The surface that the binder covers belongs to a DUF2492 family protein from Motilimonas. It is built from two helical stretches and the loops beside them, and much of it is acidic, with a small patch of nonpolar side chains between the charges. The binder is a nanobody, whose three CDR loops and one framework tyrosine meet this surface. Everything below, structures and outcomes alike, is a computed forecast of how binding shifts, and no experiment has tested it.

Target sequence: MSNKVHVHDVLNMMSQSAEQYSTDSLIAAMQRTFGEDAQYRSCSQQGMDAAQAVSFLKGKGKFEGDDSGFTRKAGDTCSHS

Starting nanobody sequence: QVQLVESGGGLVQPGGSLRLSCAASRSTSNVYLMGWYRQAPGKERESVASHYADGSTFYADSVKGRFTISRDNAKNTVYLQMNSLKPEDTAVYYCTTRSYIPPGRSWGQGTQVTVSS

Predicted structure:
Amino acid sequence: MSNKVHVHDVLNMMSQSAEQYSTDSLIAAMQRTFGEDAQYRSCSQQGMDAAQAVSFLKGKGKFEGDDSGFTRKAGDTCSHS
Amino acid sequence: QVQLVESGGGLVQPGGSLRLSCAASRSTSNVYLMGWYRQAPGKERESVASHYADGSTFYADSVKGRFTISRDNAKNTVYLQMNSLKPEDTAVYYCTTRSYIPPGRSWGQGTQVTVSS
Repeated sequence: MSNKVHVHDVLNMMSQSAEQYSTDSLIAAMQRTFGEDAQYRSCSQQGMDAAQAVSFLKGKGKFEGDDSGFTRKAGDTCSHS
Repeated sequence: QVQLVESGGGLVQPGGSLRLSCAASRSTSNVYLMGWYRQAPGKERESVASHYADGSTFYADSVKGRFTISRDNAKNTVYLQMNSLKPEDTAVYYCTTRSYIPPGRSWGQGTQVTVSS
């Protein structure tokens, strides 16, 4: 059975750690925290897997840094797609 | 999607060991999870062990300390070393992957593990 997870919960998880993430380590952390079968959603999109959710957040400018070391950017709201 | 071929299952006495292998049909560089699930008769399929792309691992509580997952990226293969086997470990073991692009999950055909005296 899969959990339904809002991408806000991903950003909150990232804020609870001082560590920077790579794309691979963020996906791994999401799978450990929310389950390997979790489905992710935002205000504008539903039914994403972990890799799709990371790509979505990256495309919305929610991360600061580069692919080998990034953190959550401040001001995470579901303002538009 | 990638094709997955499991091997190494069989019949073993309690306390024994088996090593499962799962070979992928193509490069797993775009695969962010390789792992093992199992399904006993009349039960739901459950996660056993996973190897994530960052090198970290996951183990179900029921197998911690007894099972070890490892990955050989050059051979596109994941292994499950199963020690101190118990009758409760009897199940069909399935290899699985999740890929980044294109998104998707693949399953192997399964290999039977039977732990019986």

Residues are numbered sequentially along each chain, not by an antibody scheme. On the target, Asp24, Ser25, Ile27, Ala28, Gln31 and Arg32 lie on one helical stretch and Ala50, Ala51 and Gln52 on another, while Glu36, Asp37 and Asp49 sit in loops.

In the starting nanobody, CDR1 sets Tyr32 against target Ile27, Gln31 and Ala51, and Leu33 against target Glu36. Glu36 also takes hydrogen bonds with binder Tyr37, Ser50 and Tyr52. In CDR2, Tyr52 further covers Ala28, Gln31 and Arg32, Ala53 and Asp54 lie by Asp24, and Ser56 hydrogen-bonds to Arg32. In CDR3, Arg98 and Arg105 form salt bridges with Asp37, and Tyr100 rests on Ile27 and Ala51. Each design below modifies the running best, which at first is this starting nanobody.

## Design 1: p.Thr28Ile

The replacement p.Thr28Ile is in CDR1 of the binder. Predicted affinity stays about level, and the running best is unchanged. Neither threonine nor isoleucine has a steady contact with the target. Elsewhere in the model, binder Asp54 gains a salt bridge with target Arg32 and a contact with Ala28, yet no clear benefit follows. The contacts do not explain why.

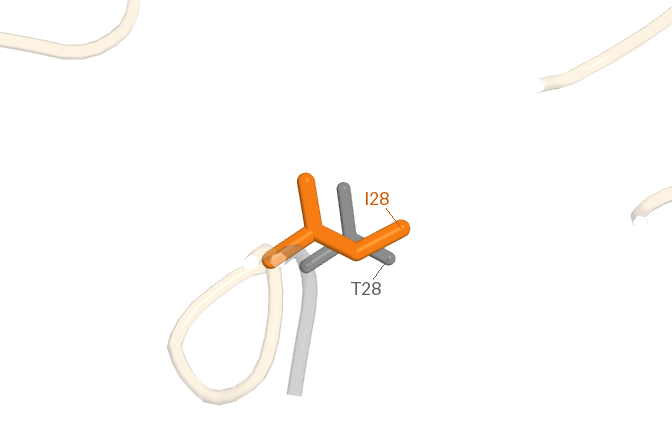
Close-up of p.Thr28Ile, with the old side chain in gray and the new one in orange; no target residue is close enough to be drawn. Throughout, dashed lines are the polar contacts of just the one model drawn; a bond that most other predictions lack is treated as absent in the text.

## Design 2: p.Gly104Asn

The replacement p.Gly104Asn is late in CDR3. Computed binding goes down by a large margin, so the running best stays as it is. Gly104 only grazes target Asp49, and the model offers no reliable placement for the variant, which leaves the contacts of Asn104 unknown. Glycine has no side chain, so the added bulk of asparagine is a likely source of trouble at this point in the loop.

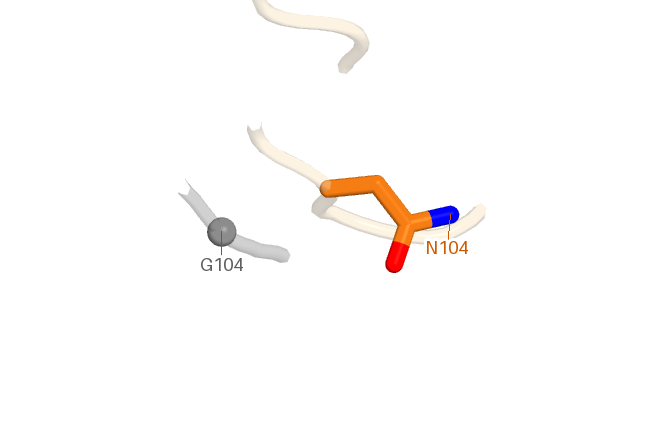
Close-up of p.Gly104Asn; no target residue is close enough to be drawn.

## Design 3: p.Pro102Ile

In p.Pro102Ile, a CDR3 proline gives way to isoleucine. Predicted affinity rises plainly, and this design becomes the running best. Residue 102 has no steady contact with the target before or after, so any effect must be indirect. Binder Arg105 adds a salt bridge with target Glu36, while Tyr37 loses its hydrogen bond to Glu36 and Pro103 no longer rests on Gln52. The extra pairing of opposite charges may help, but with contacts both won and lost, the explanation is only partial.

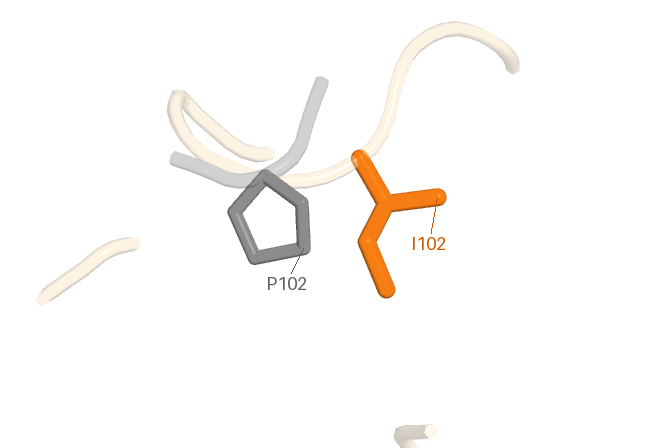
Close-up of p.Pro102Ile; no target residue is close enough to be drawn.

## Design 4: p.Ser29Asp/p.Tyr32Phe/p.Ala53Ser

This design joins two CDR1 replacements, p.Ser29Asp and p.Tyr32Phe, to p.Ala53Ser in CDR2. Computed binding goes far down, and the running best is kept. Before the change, Ser29 has no steady contact, Tyr32 lies against target Ile27, Gln31 and Ala51, and Ala53 lies against Asp24. The variant has no dependable modelled position, so its own contacts cannot be read. A new negative charge at residue 29 may be unwelcome near so acidic a surface, but the three replacements are not separated here.

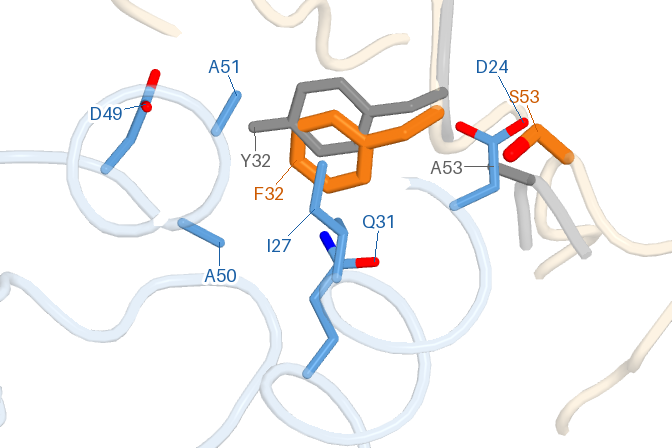
Close-up of p.Tyr32Phe and p.Ala53Ser, with the variant laid onto the earlier design's pose and target residues Asp24, Ile27, Gln31, Asp49, Ala50 and Ala51 drawn.

## Design 5: p.Leu33Arg/p.Tyr52Leu/p.Tyr100Gly

One replacement falls in each CDR: p.Leu33Arg, p.Tyr52Leu and p.Tyr100Gly. Predicted affinity falls steeply, and the running best does not change. In that running best, Leu33 rests on target Glu36, Tyr52 hydrogen-bonds to Glu36 and covers Ala28, Gln31 and Arg32, and Tyr100 hydrogen-bonds to Asp24 beside Ile27 and Ala51. How the variant would sit is left unresolved. Leucine at 52 has no polar side-chain group to renew the bond to Glu36, which probably contributes, though the blame cannot be divided among the three.

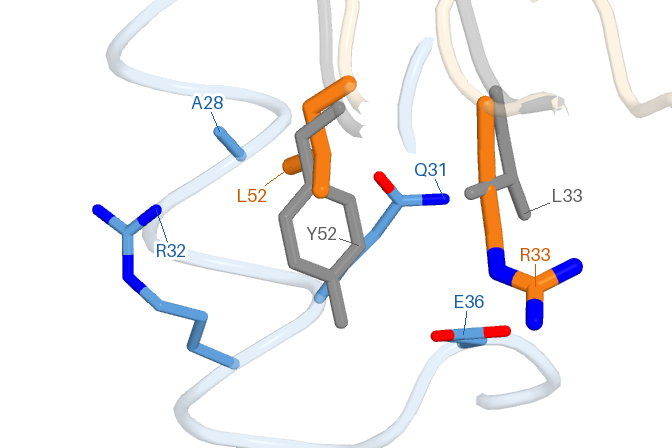
Close-up of p.Leu33Arg and p.Tyr52Leu, with the variant laid onto the earlier design's pose and target residues Ala28, Gln31, Arg32 and Glu36 drawn.

## Design 6: p.Tyr100Phe

The single replacement p.Tyr100Phe, in CDR3, removes one hydroxyl group and keeps the aromatic ring. Computed binding drops by a wide margin, and the running best stands. Tyr100 hydrogen-bonds to target Asp24 and lies against Ile27 and Ala51. Phenylalanine could in principle still cover the two nonpolar residues, but the variant settles into no trustworthy position. The likely difficulty is a bulky ring left beside a charged aspartate with no polar group to offer it.

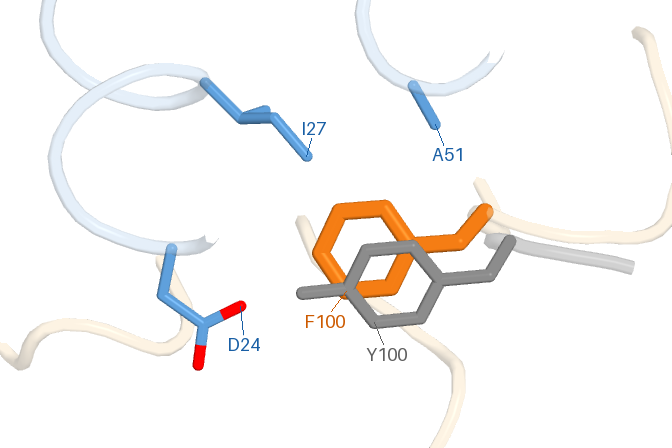
Close-up of p.Tyr100Phe, with the variant laid onto the earlier design's pose and target residues Asp24, Ile27 and Ala51 drawn.

## Design 7: p.Tyr32Ile/p.Phe58Tyr/p.Pro103Ile

The replacements are p.Tyr32Ile in CDR1, p.Phe58Tyr in CDR2 and p.Pro103Ile in CDR3. There is a large fall in predicted affinity, and the running best remains. Of the three original residues, Tyr32 has the fullest contact, against target Ile27, Gln31 and Ala51; Phe58 comes only marginally near Glu36, and Pro103 near Asp49 and Gln52. The new contacts are too uncertain to describe. Isoleucine is smaller than tyrosine and not aromatic, so it may cover that patch less well, but the other two replacements could share in the loss.

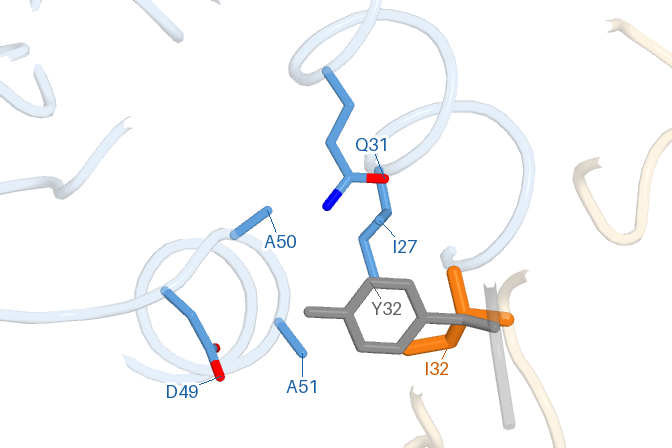
Close-up of p.Tyr32Ile, with target residues Ile27, Gln31, Asp49, Ala50 and Ala51 drawn.

## Design 8: p.Ala53Pro/p.Arg98Tyr

Here p.Ala53Pro in CDR2 is paired with p.Arg98Tyr in CDR3. Computed binding goes down sharply, leaving the running best in place. Ala53 rests on target Asp24. Arg98 does more: its side chain hydrogen-bonds to the backbone of Glu36 and forms a salt bridge with Asp37. No firm placement emerges for the variant. Tyrosine is uncharged and cannot replace that salt bridge, a probable part of the loss, although the proline may also contribute.

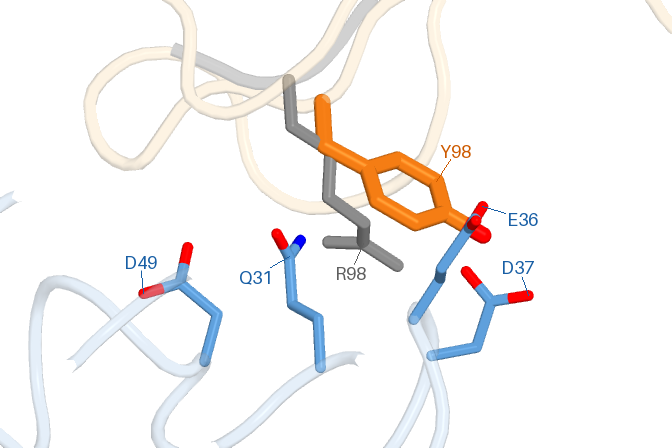
Close-up of p.Arg98Tyr, with the variant laid onto the earlier design's pose and target residues Gln31, Glu36, Asp37 and Asp49 drawn.

## Design 9: p.Ser56Pro/p.Arg98Ser

This design combines p.Ser56Pro in CDR2 with p.Arg98Ser in CDR3. Predicted affinity falls far, and the running best is retained. Ser56 hydrogen-bonds to target Arg32, while Arg98 holds the backbone of Glu36 and the charge of Asp37. The model again fails to place the variant with any certainty. Serine at 98 is polar but neutral, so the salt bridge is probably lost; how much the proline adds to the damage is not resolved.

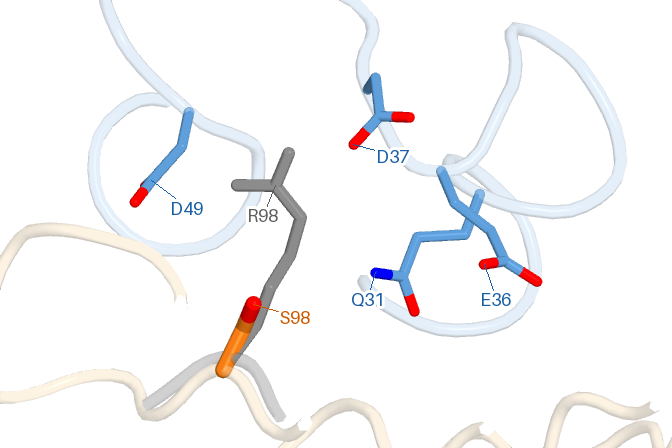
Close-up of p.Arg98Ser, with the variant laid onto the earlier design's pose and target residues Gln31, Glu36, Asp37 and Asp49 drawn.

## Design 10: p.Val31Ala/p.Ala53Ser/p.Phe58Val

Three replacements come together: p.Val31Ala in CDR1, with p.Ala53Ser and p.Phe58Val in CDR2. Computed binding goes up plainly, and this design is the new running best. Residue 31 has no steady contact in either form. Ser53 stays against target Asp24 and adds a side-chain hydrogen bond to its backbone, Val58 now rests on Arg32 where Phe58 only skirted Glu36, and Tyr100 gains a contact with Thr23. Serine has a hydroxyl that alanine lacks, which may account for part of the gain, but the credit belongs to the set.

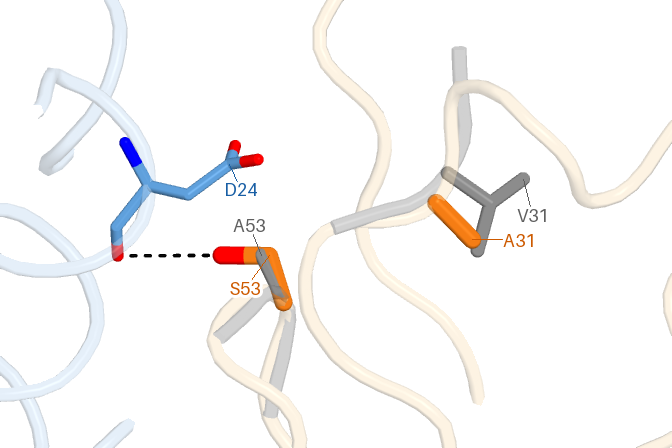
Close-up of p.Val31Ala and p.Ala53Ser, with target residue Asp24 drawn.

## Design 11: p.Leu33His/p.Ser50Asn

The replacements p.Leu33His, in CDR1, and p.Ser50Asn, in CDR2, both fall on residues that meet target Glu36. Predicted affinity falls by a large amount, and the running best is untouched. Leu33 lies against Glu36 and Ser50 hydrogen-bonds to it; what histidine and asparagine do instead cannot be told from the model. Asparagine remains polar but is larger than serine, so crowding at residue 50 is one possible reason. The pair does not show which replacement matters more.

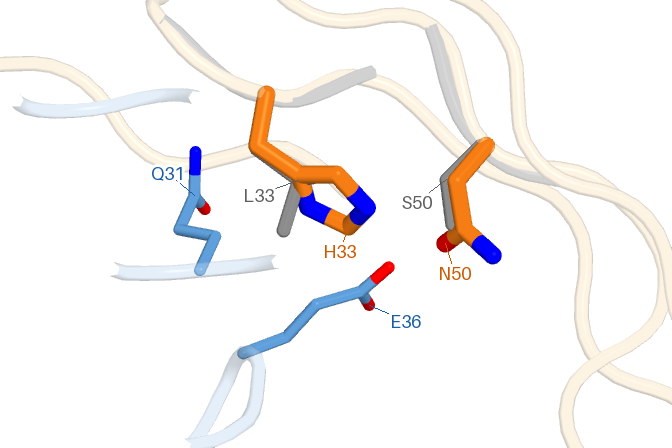
Close-up of p.Leu33His and p.Ser50Asn, with the variant laid onto the earlier design's pose and target residues Gln31 and Glu36 drawn.

## Design 12: p.Leu33Phe/p.Tyr52Asp/p.Arg105Lys

The set is p.Leu33Phe in CDR1, p.Tyr52Asp in CDR2 and p.Arg105Lys in CDR3. Computed binding goes far down, and the running best carries on. All three original residues engage target Glu36: Leu33 by contact, Tyr52 by a hydrogen bond as well as contact, and Arg105 by a salt bridge that it also makes with Asp37. The variant's arrangement is unclear. Lysine keeps the positive charge, whereas Asp52 brings a negative charge towards Glu36, and repulsion there is a plausible contributor.

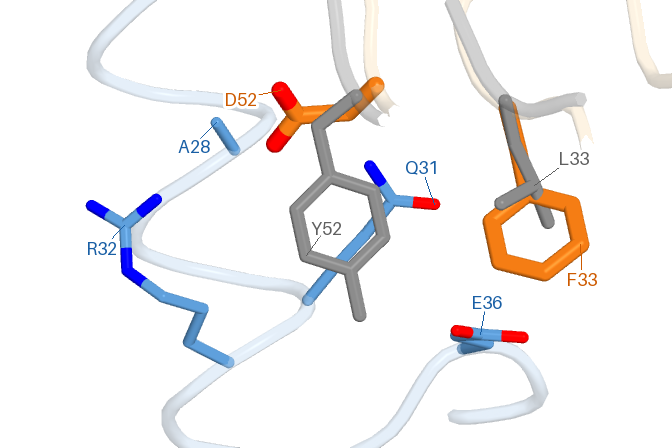
Close-up of p.Leu33Phe and p.Tyr52Asp, with the variant laid onto the earlier design's pose and target residues Ala28, Gln31, Arg32 and Glu36 drawn.

## Design 13: p.Thr28Ile/p.Val58Asn

This design returns to p.Thr28Ile in CDR1 and adds p.Val58Asn in CDR2. Predicted affinity hardly moves, so the running best is not replaced. Residue 28 again has no steady contact in either form. Val58 rests on target Arg32, and Asn58 gives that contact up without evident cost. The contact between residue 58 and Arg32 therefore probably contributes little.

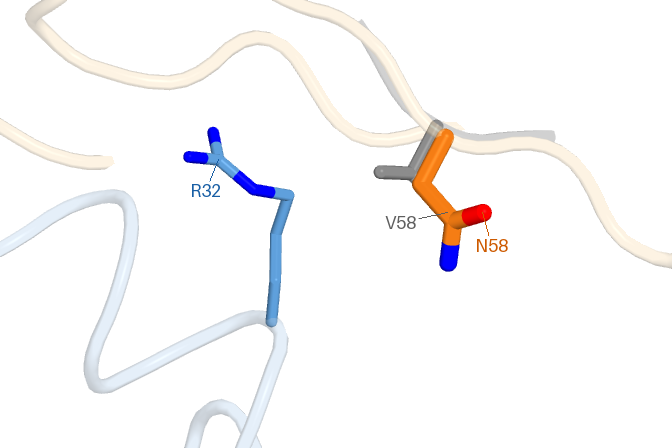
Close-up of p.Val58Asn, with target residue Arg32 drawn.

## Design 14: p.Tyr100Phe/p.Pro103Leu/p.Gly104Tyr

All three replacements, p.Tyr100Phe, p.Pro103Leu and p.Gly104Tyr, lie in CDR3. Computed binding falls heavily, and the running best holds. Tyr100 hydrogen-bonds to target Asp24 and lies against Thr23, Ile27 and Ala51; Pro103 and Gly104 have only slight contact around Asp49. No reliable geometry is available for the variant. As p.Tyr100Phe alone is costly in an earlier running best, the missing hydroxyl beside Asp24 probably matters again, though the other two may add to the harm.

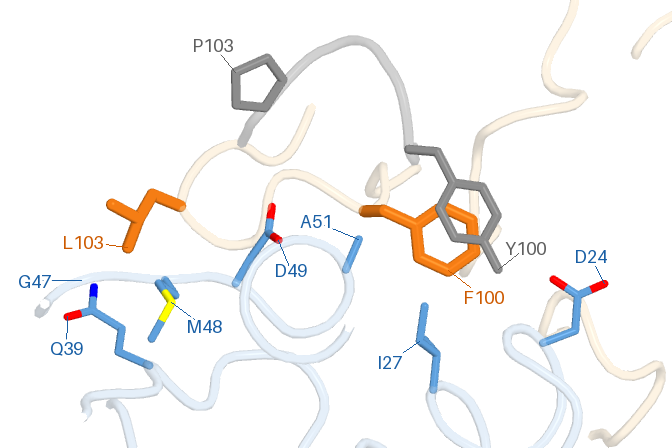
Close-up of p.Tyr100Phe and p.Pro103Leu, with the variant laid onto the earlier design's pose and target residues Asp24, Ile27, Gln39, Gly47, Met48, Asp49 and Ala51 drawn.

## Design 15: p.Thr28Ile

Now p.Thr28Ile is tried alone in the current running best. Predicted affinity is essentially unchanged, and the replacement is not carried forward. Neither side chain has a steady contact with the target, and no contact shifts elsewhere. Residue 28 probably lies too far from the surface for this exchange to matter.

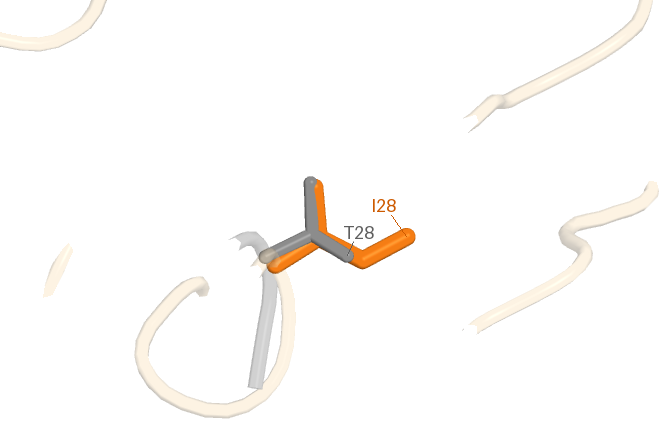
Close-up of p.Thr28Ile; no target residue is close enough to be drawn.

## Design 16: p.Ser53Asn/p.Gly104Thr/p.Arg105Asn

The replacements are p.Ser53Asn in CDR2, with p.Gly104Thr and p.Arg105Asn in CDR3. Computed binding goes down by a large margin, and the running best is kept. Ser53 hydrogen-bonds to the backbone of target Asp24, Gly104 brushes Asp49, and Arg105 forms salt bridges with Glu36 and Asp37. The variant's contacts remain undetermined. Asparagine at 105 has no charge to pair with the two acids, a probable cause of some of the loss, but not one that this set isolates.

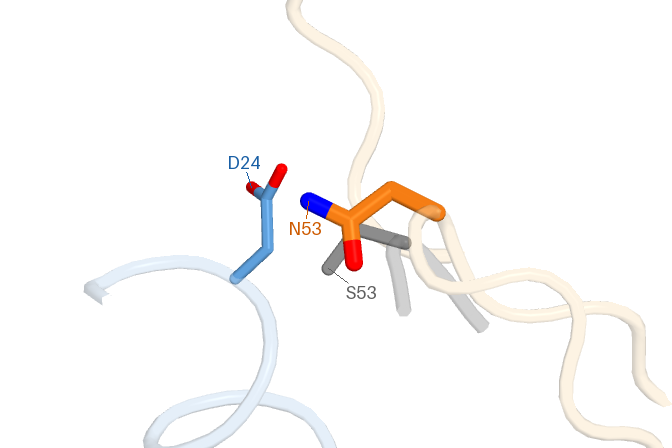
Close-up of p.Ser53Asn, with the variant laid onto the earlier design's pose and target residue Asp24 drawn.

## Design 17: p.Leu33Asn/p.Ser53Asn

Two asparagines enter together, p.Leu33Asn in CDR1 and p.Ser53Asn in CDR2. Predicted affinity falls far, and the running best stays. Leu33 lies against target Glu36, and Ser53 both touches Asp24 and hydrogen-bonds to its backbone. Neither asparagine can be placed with assurance. Asparagine is bulkier than serine and may fit poorly beside Asp24, but the change at residue 33 could be equally to blame.

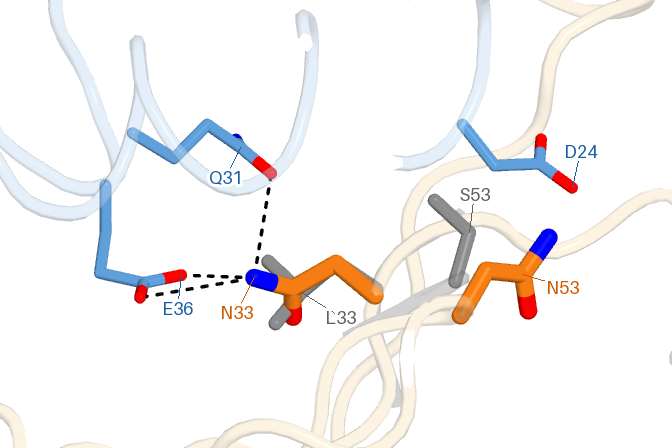
Close-up of p.Leu33Asn and p.Ser53Asn, with target residues Asp24, Gln31 and Glu36 drawn.

## Design 18: p.Ser53Gly/p.Tyr100Ser

Both replacements, p.Ser53Gly in CDR2 and p.Tyr100Ser in CDR3, shorten a side chain. Computed binding goes up plainly, and this design becomes the running best. On direct contacts alone that is surprising. Gly53 is left with a faint contact to target Asp24, and Ser100 with one to Ala51, so the hydrogen bonds of Ser53 and Tyr100 to Asp24 are gone. Asp54 also loses its salt bridge with Arg32 and its contact with Ala28, but regains one with Asp24, and the backbone of Tyr32 forms a hydrogen bond to Gln31. Less bulk may let the loops settle better, though the contacts do not establish this.

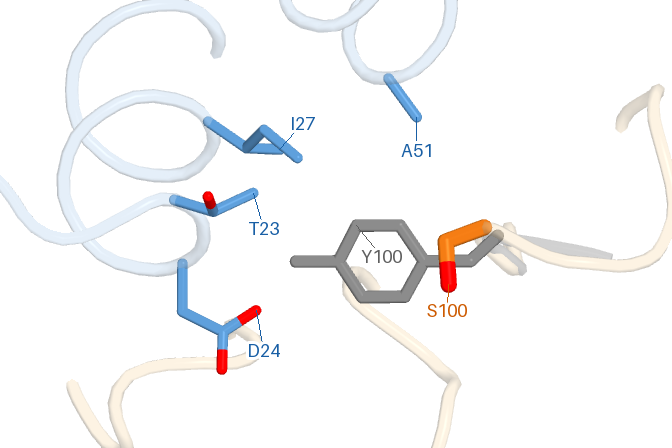
Close-up of p.Tyr100Ser, with target residues Thr23, Asp24, Ile27 and Ala51 drawn.

## The best design

The last design is the best of the series, and its predicted affinity is far above that of the starting nanobody. It differs from the start by p.Val31Ala, p.Ala53Gly, p.Phe58Val, p.Tyr100Ser and p.Pro102Ile.

Best nanobody sequence: QVQLVESGGGLVQPGGSLRLSCAASRSTSNAYLMGWYRQAPGKERESVASHYGDGSTVYADSVKGRFTISRDNAKNTVYLQMNSLKPEDTAVYYCTTRSSIIPGRSWGQGTQVTVSS

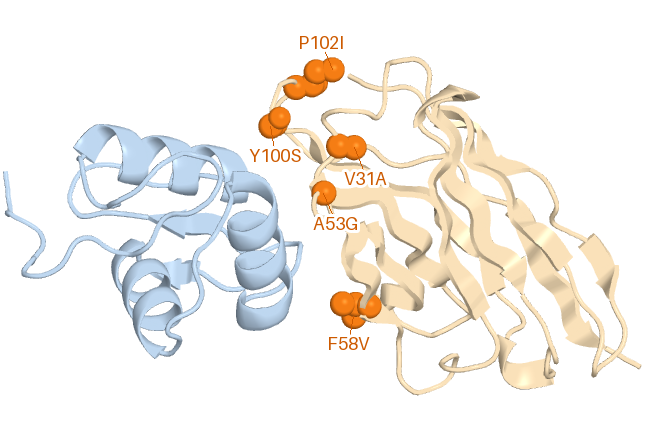
The whole final complex, with the target in pale blue, the binder in pale orange and the side chains that differ from the start as orange spheres.

## What this target wants from a binder

The predictions favor a binder that answers the acidic loop at Glu36 and Asp37 with positive charge. Arg98 and Arg105 do this throughout, and every set that replaces either one is predicted to bind far worse, even with lysine at 105. Other replacements always accompany them, so the cost of each arginine alone is unknown.

Around that loop, Tyr52 suits its place by combining an aromatic ring with a hydrogen bond to Glu36; leucine and aspartate both appear only in sets that fare badly. Leu33 is best left alone, since arginine, histidine, phenylalanine and asparagine all belong to failing sets. The same caution covers Tyr32 against Ile27, Gln31 and Ala51, and the small hydroxyl residues Ser50 and Ser56, which bond to Glu36 and Arg32.

Near Asp24, small side chains are favored. At 53, alanine, serine and glycine all occur in running bests, while proline and asparagine occur only in sets that lose heavily. At 100, phenylalanine is costly even alone, whereas serine is accepted alongside Gly53; glycine fails, but only in company.

Some positions act without much contact. Isoleucine at 102 helps by itself, and Gly104 is best kept, because asparagine alone is costly there. Residue 28 tolerates isoleucine with no clear gain, and residue 58 tolerates valine or asparagine. What the predictions advise against is losing positive charge opposite Glu36 and Asp37, adding negative charge near them, and putting bulk at 53 or 104.